Shaping a minibinder against QueE

The starting design is a helical minibinder of 95 residues with no settled position on its target, 7-carboxy-7-deazaguanine synthase (QueE) from Hyperthermus butylicus. Every structure and outcome here is a computed prediction, untested by experiment.

Target sequence: MSRSARRKTSALNTVLRVVEVFASIQGEGPFTGTYSVFVRLAGCNLRCPFCDTRYAWSLEAGKPLGVEELVEEIARYEPSLVVITGGEPLLQRHPLNSLVEGLESLGLRVQLETNGILPAPARDEQLWRVYHVVSPKDVPVRVPGAKLHPSWVDYARATGRAWFKFLVANEQHVREVAEYVAKLGIPRSRVYIMPLTPEKLDMKELLELHSRIASLAVKWRLNFSPRLHLLVQLP

Starting binder sequence: SDEFKKRFEEVVRKMEELIRRYEETGDEKYLEEALRLAEEAVRLARESGDPELISDALALLSIALFLWYELTGDPEYLEEAERVLEEAWKIYEEH

The two are predicted to dock like this:
């Protein structure tokens, strides 16, 4: 009753456009190493040149799937974490809140991955209570239309349930990230730097890049995120 | 120029606030106004002739159109959203 907003398309609130559902290991961010089920939602409000999931950009890439059916499918995996990703999951915000409600009713732990352009959850949304890894795309490489909504910093302070992850290739990028997060008031404990991996690295090159970025994380007193799934050759 | 950029930034800030209000309340009037402001931002950006402002404005318009598609289910909004986002990207690549 605290939220009585009208819905003109209630059928859309029960259906998500889903590109894929699969089990793997969360390879990035604060939950690295966790046995997870990934739910990739269709649609993205960006066209990043470095995106490795371009097949999820169009909303039409997703198949319509009922929220209750999706909850049952996810539950059969017995995941330690459900990772909602995409494209940009917040483009399907209303049925996404229904999915989160269903997953939480089963006691499943949920993490959202977002580019942070759309606002952080309101207090009365189901998404308020889940974890978020926010990946702004306006630094170090600026993508058109990519601007972190200021509510994400407020949300992180209020809840402690959001972290900020940045793709970097070198120390100049790390400097730019450090300046950005300082300007926004994002504490270092909430910041991850992660290797920006070109499409065609062999394993030796991939390890060398991880080592270099990890050393920079230590130097700059930031958290390091691997891309562990690439190192162990999982999806 | 500086004047177009300042007006553009003011419109963007108001649009961000309206989108937040829409997500908090579910009141479609906020999204309707956000779409109107996004269209104004595109008009201002095109008048400026600044490719960076045009690219940014088109990307912002695509956001409003995606949200309107989610609300209404009307595929014309989805088609338009993807079209303007691709235009924004092409302009960015050229400049």
């Amino acid at each position: 009753m605290s939220r009585s907003a009208r819905r003109k398309t209630s059928a859309l609130n029960t259906v998500l456009r889903v590109v894929e559902v699969f089990a793997s290991i969360q390879g990035e961010g604060p939950f690295t190493g966790t046995y997870s089920v990934f739910v990739r939602l269709a649609g993205c409000n960006l066209r990043c040149p470095f995106c490795d999931t371009r097949y999820a950009w169009s909303l039409e890439a997703g198949k319509p799937l009922g929220v209750e059916e999706l909850v049952e499918e996810i539950a059969r995996y017995e995941p330690s974490l459900v990772v909602i990703t995409g494209g940009e999951p917040l483009l399907q915000r209303h049925p996404l809140n229904s999915l989160v409600e269903g997953l939480e009713s089963l006691g499943l732990r949920v993490q959202l991955e977002t580019n942070g352009i759309l606002p952080a959850p309101a207090r009365d949304e189901q998404l308020w209570r889940v974890y978020h890894v926010v990946s702004p795309k306006d630094v170090p490489v600026r993508v058109p239309g990519a601007k972190l909504h200021p509510s994400w910093v407020d949300y992180a302070r209020a809840t402690g349930r959001a972290w900020f992850k940045f793709l970097v290739a070198n120390e100049q990028h790390v400097r730019e990230v450090a300046e950005y997060v300082a300007k926004l008031g994002i504490p270092r404990s909430r910041v991850y730097i992660m290797p920006l991996t070109p499409e065609k690295l062999d394993m030796k090159e991939l390890l060398e890049l991880h080592s270099r970025i990890a050393s920079l994380a230590v130097k700059w007193r930031l958290n390091f995120s691997p891309r562990l799934h690439l190192l162990v050759q999982l999806p | 120029s500086d004047e177009f950029k300042k007006r553009f930034e003011e419109v963007v800030r108001k649009m961000e606030e309206l989108i937040r209000r829409y997500e908090e309340t579910g009141d479609e009037k906020y999204l309707e106004e956000a779409l109107r402001l996004a269209e104004e931002a595109v008009r201002l950006a095109r008048e400026s002739g600044d490719p960076e402002l045009i690219s940014d404005a088109l990307a912002l318009l695509s956001i409003a159109l995606f949200l309107w598609y989610e609300l209404t289910g009307d595929p014309e909004y989805l088609e338009e959203a993807e079209r303007v986002l691709e235009e924004a990207w092409k302009i960015y690549e050229e400049h």

The first candidate makes three changes in binder helix 3: D56->E, A59->N and S62->N. Without a reliable pose, the old residues have no contacts to describe. Predicted binding is probably reduced, and the starting design remains the current lead. The candidate cannot be placed reliably either, so no structural explanation is available.

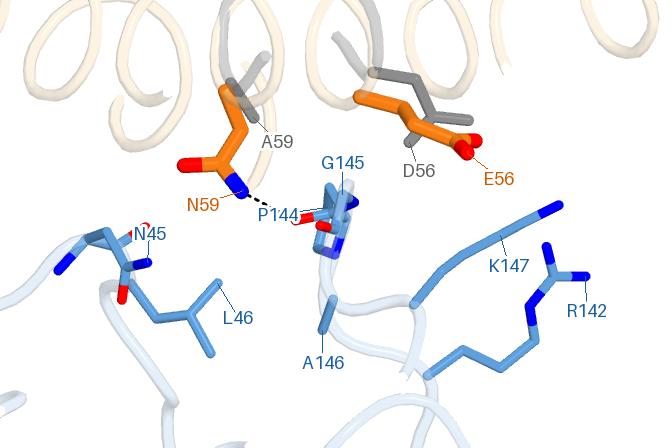
Binder changes A59->N and D56->E, with old side chains in gray, new ones in orange, and target residues including N45, R142 and P144 in blue. Only one of the repeated predictions is pictured each time, with dashes for its possible hydrogen bonds; the discussion ignores those that don't recur across predictions.

Next come E24->R in binder helix 1 and Y92->W in helix 4, again at positions with no established partners. Predicted binding is essentially unchanged. The placement stays uncertain, and neither change is kept.

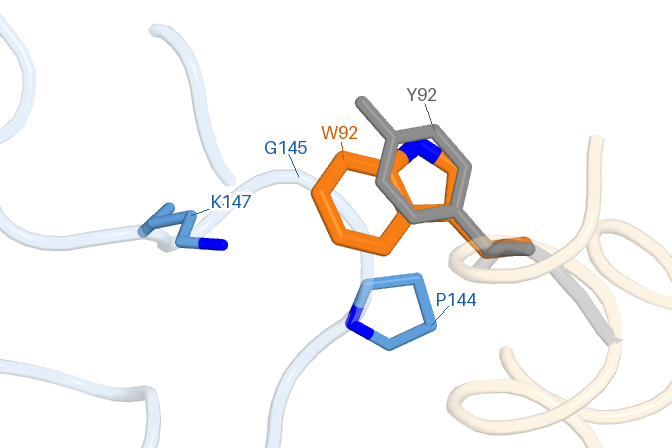
Y92->W near target P144, G145 and K147, with the old binder laid onto the new pose.

Another candidate pairs E16->L in binder helix 1 with A59->N, still without dependable contacts to start from. The pair is predicted to be tolerated, with no gain. It fails to settle the binder and is set aside.

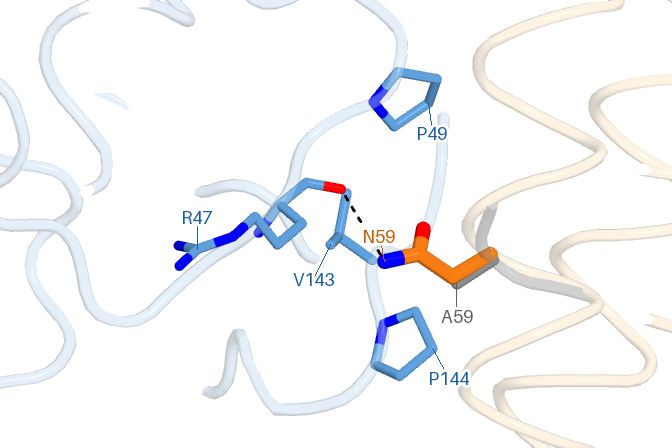
A59->N near target R47, P49, V143 and P144, with the old binder superimposed on the new pose.

E23->M replaces a glutamate in binder helix 1 that has no defined partner. Predicted binding is improved, and this candidate becomes the current lead. The binder now has a credible pose, with M23 against target R93 and P119. A flexible, nonpolar methionine probably suits the proline ring and the hydrocarbon stem of the arginine better than a carboxylate does.

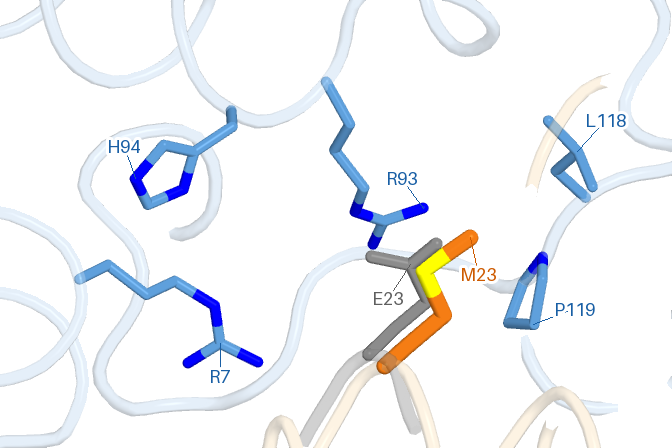
E23->M with target R93, H94, L118 and P119.

Nearby, T25->Y alters a binder residue whose backbone hydrogen-bonds to target R6. Predicted affinity is about the same, so threonine stays. The tyrosine makes a backbone-to-backbone hydrogen bond with target A5. Both residues engage through the main chain, which may explain why the side chain matters little.

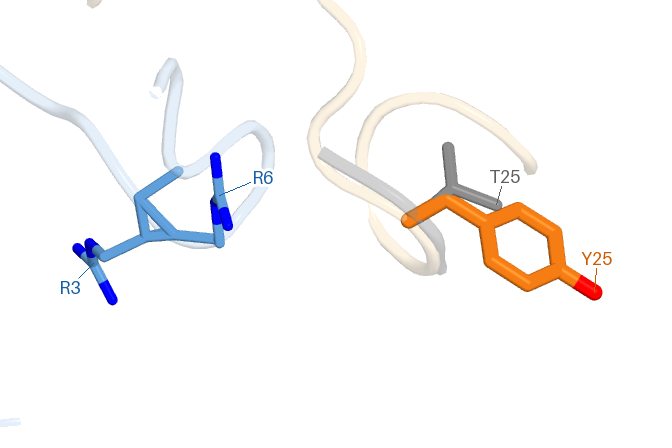
T25->Y with target R3 and R6.

Y92->W is now tried alone. The binder's tyrosine rests on target P144 and hydrogen-bonds to the backbone of target R142. The change is predicted to be neutral and is not kept. Tryptophan retains P144 and reaches target P49 but lacks the hydrogen bond, plausibly an even trade.

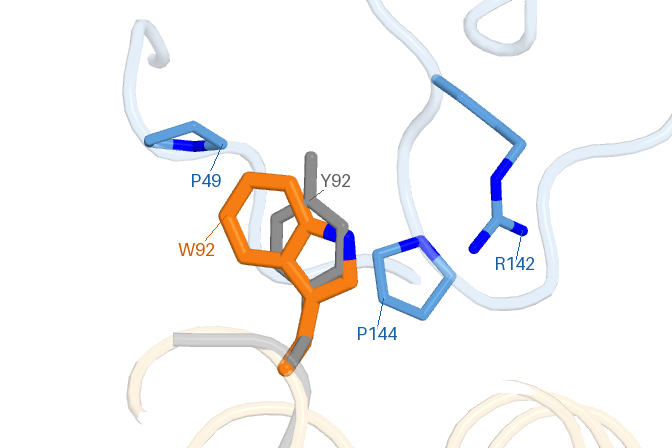
Y92->W with target P49, R142 and P144.

The following candidate combines E24->R with F66->L in helix 3. Binder E24 only grazes target R3 and A122, while binder F66 lies against target N45 and L91. Together the changes are predicted to stabilize the complex greatly, and both enter the current lead. The arginine has no consistent partner in this model, and the leucine keeps the phenylalanine's two partners. Elsewhere, binder A59 meets target P144 and binder L78 meets target E60. The smaller leucine may let the helices seat better, although its effect cannot be separated from the arginine's.

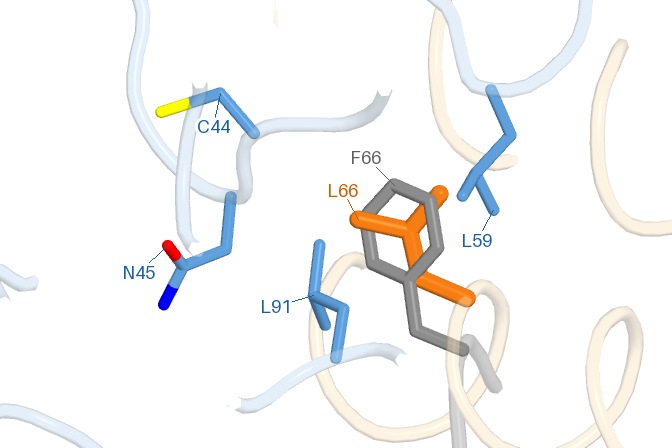
F66->L with target C44, N45, L59 and L91.

M23->E and E52->D are then made together. Binder M23 nestles against target R93, L118 and P119, and binder E52, in helix 3, both leans on target R142 and forms a salt bridge with it. Predicted affinity is far lower, and the current lead stands. The glutamate at 23 scarcely reaches R93, the shorter aspartate keeps only the salt bridge, and the binder shifts. Losing the nonpolar anchor is a likely cause, given the earlier gain from methionine, though E52->D may contribute.

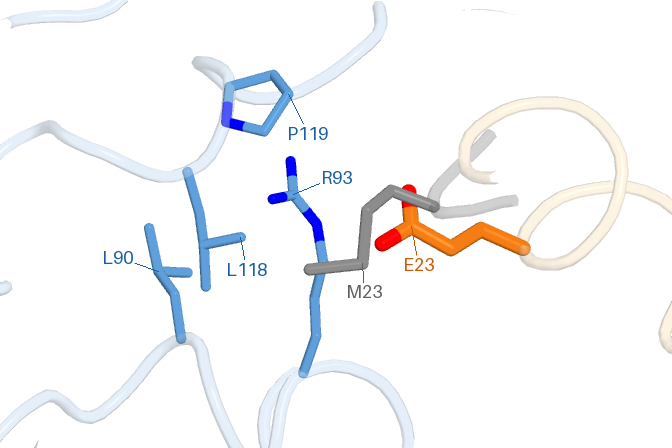
M23->E with target L90, R93, L118 and P119.

L66->M exchanges the binder leucine beside target N45 and L91 for a longer, unbranched side chain. This candidate is expected to be a much weaker binder, so leucine stays. Methionine touches the same two residues, so local contacts do not explain the drop, but binder R20, M23 and S55 lose their packing against target P119, L118 and P144, respectively. Leucine's compact, branched shape may position the binder better than methionine, and perhaps better than bulky phenylalanine.

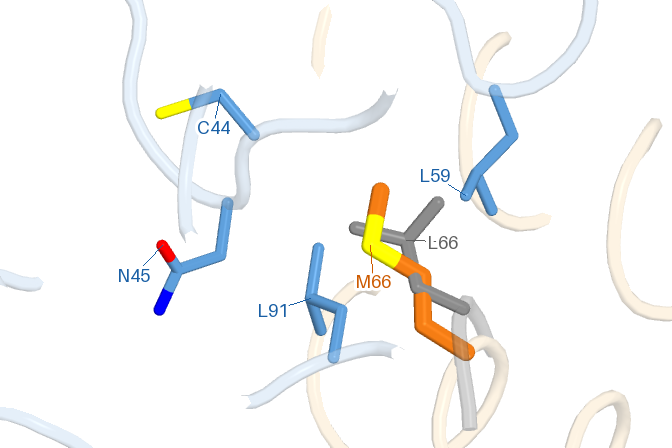
L66->M with target C44, N45, L59 and L91.

The next candidate joins E70->L in helix 3 to Y92->W. Binder E70 touches target L12 and Q92 and forms a salt bridge with target R17, while binder Y92 engages target R142 and P144. The combination is predicted to be highly advantageous and becomes the current lead. The leucine settles on target L59 and L91. The tryptophan spreads over target P49, V141, V143 and P144, this time also hydrogen-bonding to the R142 backbone. Burying more nonpolar surface probably outweighs the lost salt bridge. Since tryptophan alone made no difference in an earlier lead, the gain may come from the leucine or depend on the combination.

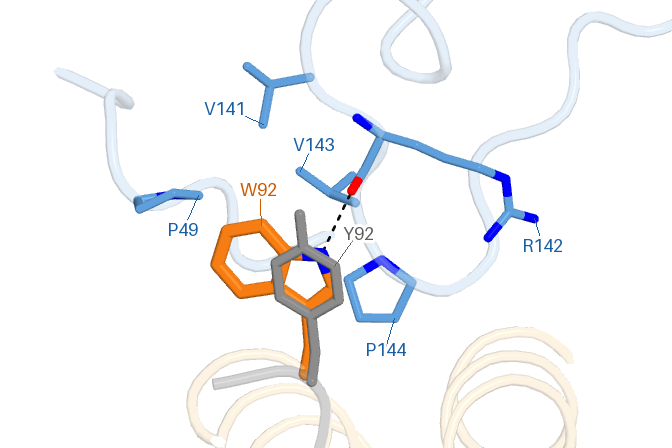
Y92->W with target P49, V141, R142, V143 and P144.

S62->N enlarges a binder residue that just brushes target N45. Predicted binding is about unchanged, and serine is retained. Asparagine makes the same glancing contact, suggesting that neither polar side chain contributes much here.

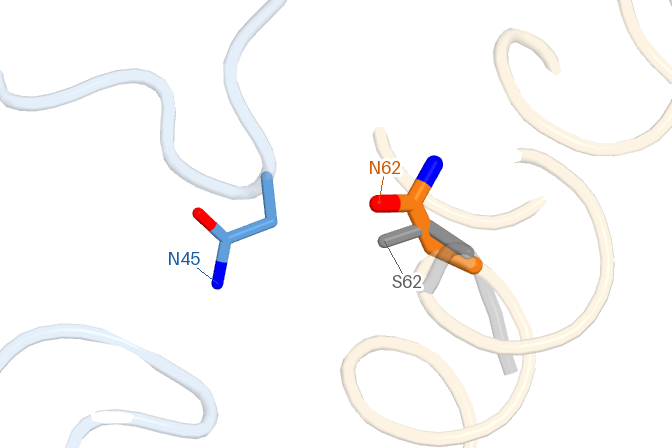
S62->N with target N45.

A59->N is next paired with its neighbor, L60->M. Binder A59 sits against target P144, and binder L60 lightly touches target G145. The pair is predicted to destabilize the complex and is dropped. Asparagine hydrogen-bonds to the P144 backbone and rests on G145, while methionine finds no lasting contact. Farther away, binder Y22 and M23 lose hold of target H94. A larger residue at 59 may nudge the binder out of place, though either change could be responsible.

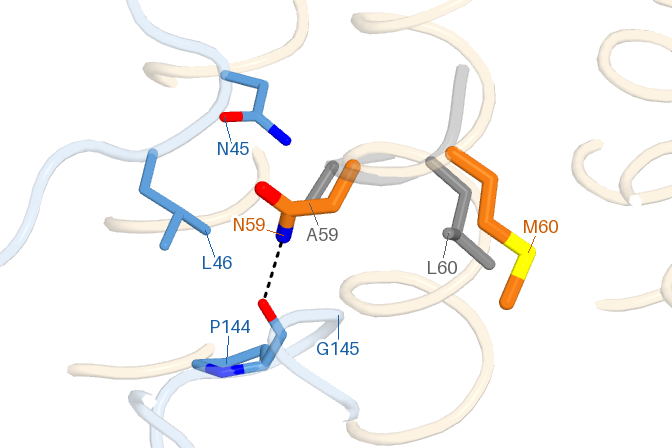
A59->N and L60->M with target N45, L46, P144 and G145.

R13->E reverses the charge of a binder helix 1 residue with no regular target contact. The change is predicted to be tolerated without benefit, and the current lead holds. Glutamate finds no partner either, as would be expected outside the interface.

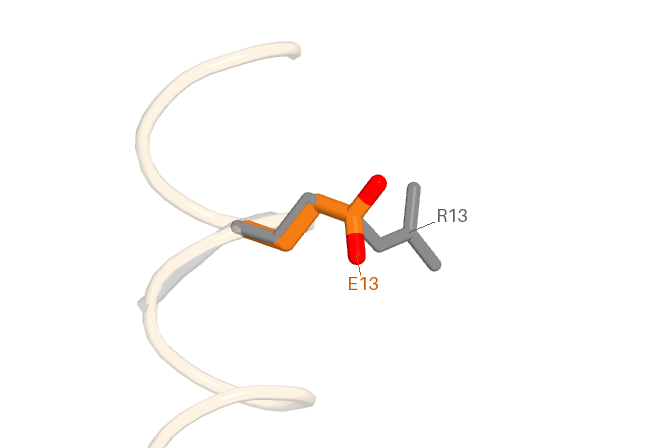
R13->E, with no target residue close enough to be drawn.

D56->Q is tried alongside A59->N. Binder D56 forms a salt bridge with target R142 and a hydrogen bond to the backbone of target G145, near where binder A59 meets target P144. Predicted binding is reduced, and neither change is kept. Glutamine only skims target G145 and K147, while asparagine trades P144 for G145 and hydrogen-bonds to the backbone of target N45. The lost charge pair, a poorer fit at 59, or both could account for the result.

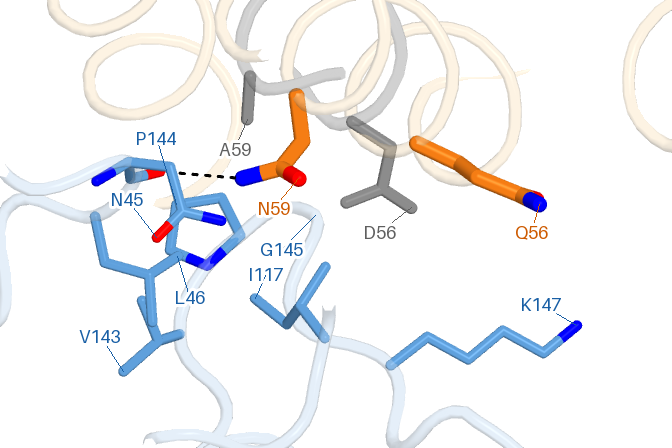
A59->N and D56->Q with target residues including N45, P144, G145 and K147.

The best design overall carries E23->M, E24->R, F66->L, E70->L and Y92->W. Its interface is modelled with confidence, and its predicted binding is greatly improved over the start.

Final binder sequence: SDEFKKRFEEVVRKMEELIRRYMRTGDEKYLEEALRLAEEAVRLARESGDPELISDALALLSIALLLWYLLTGDPEYLEEAERVLEEAWKIWEEH

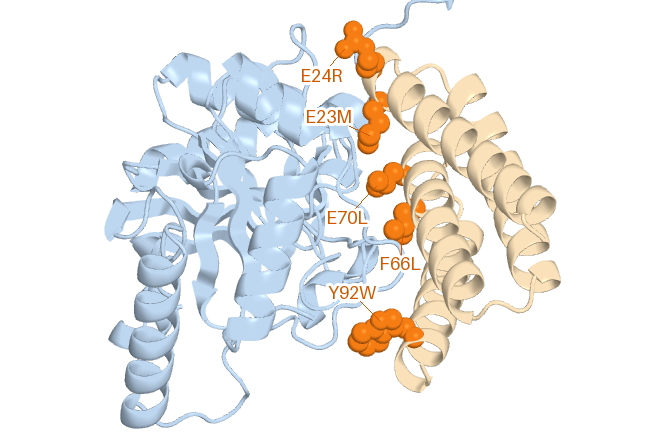
The whole final complex, with the target pale blue, the binder pale orange and side chains that differ from the start as orange spheres.

The predictions favor a binder that covers three largely nonpolar patches on this target. Methionine at binder position 23 lies against target R93 and L118, with binder R20 on neighboring target P119. Leucines at binder positions 66 and 70 cover target L59 and L91, supported by binder L67, Y69 and L78. A large aromatic residue at binder position 92 spans target P49 and the V141 to P144 loop, although tryptophan brings a predicted gain only in company with other changes. Around these patches, binder E52 and D56 offer negative charges to target R142, and in the final model binder R24 pairs with target D124, though none of these charges is tested alone.

The predictions argue against glutamate at binder position 23 and methionine at 66, where shape seems to matter as well as hydrophobicity. More tentatively, because the evidence comes from combined changes, they favor keeping aspartate at 56 and a small alanine at 59. The changes tried at 13, 25 and 62 make little predicted difference.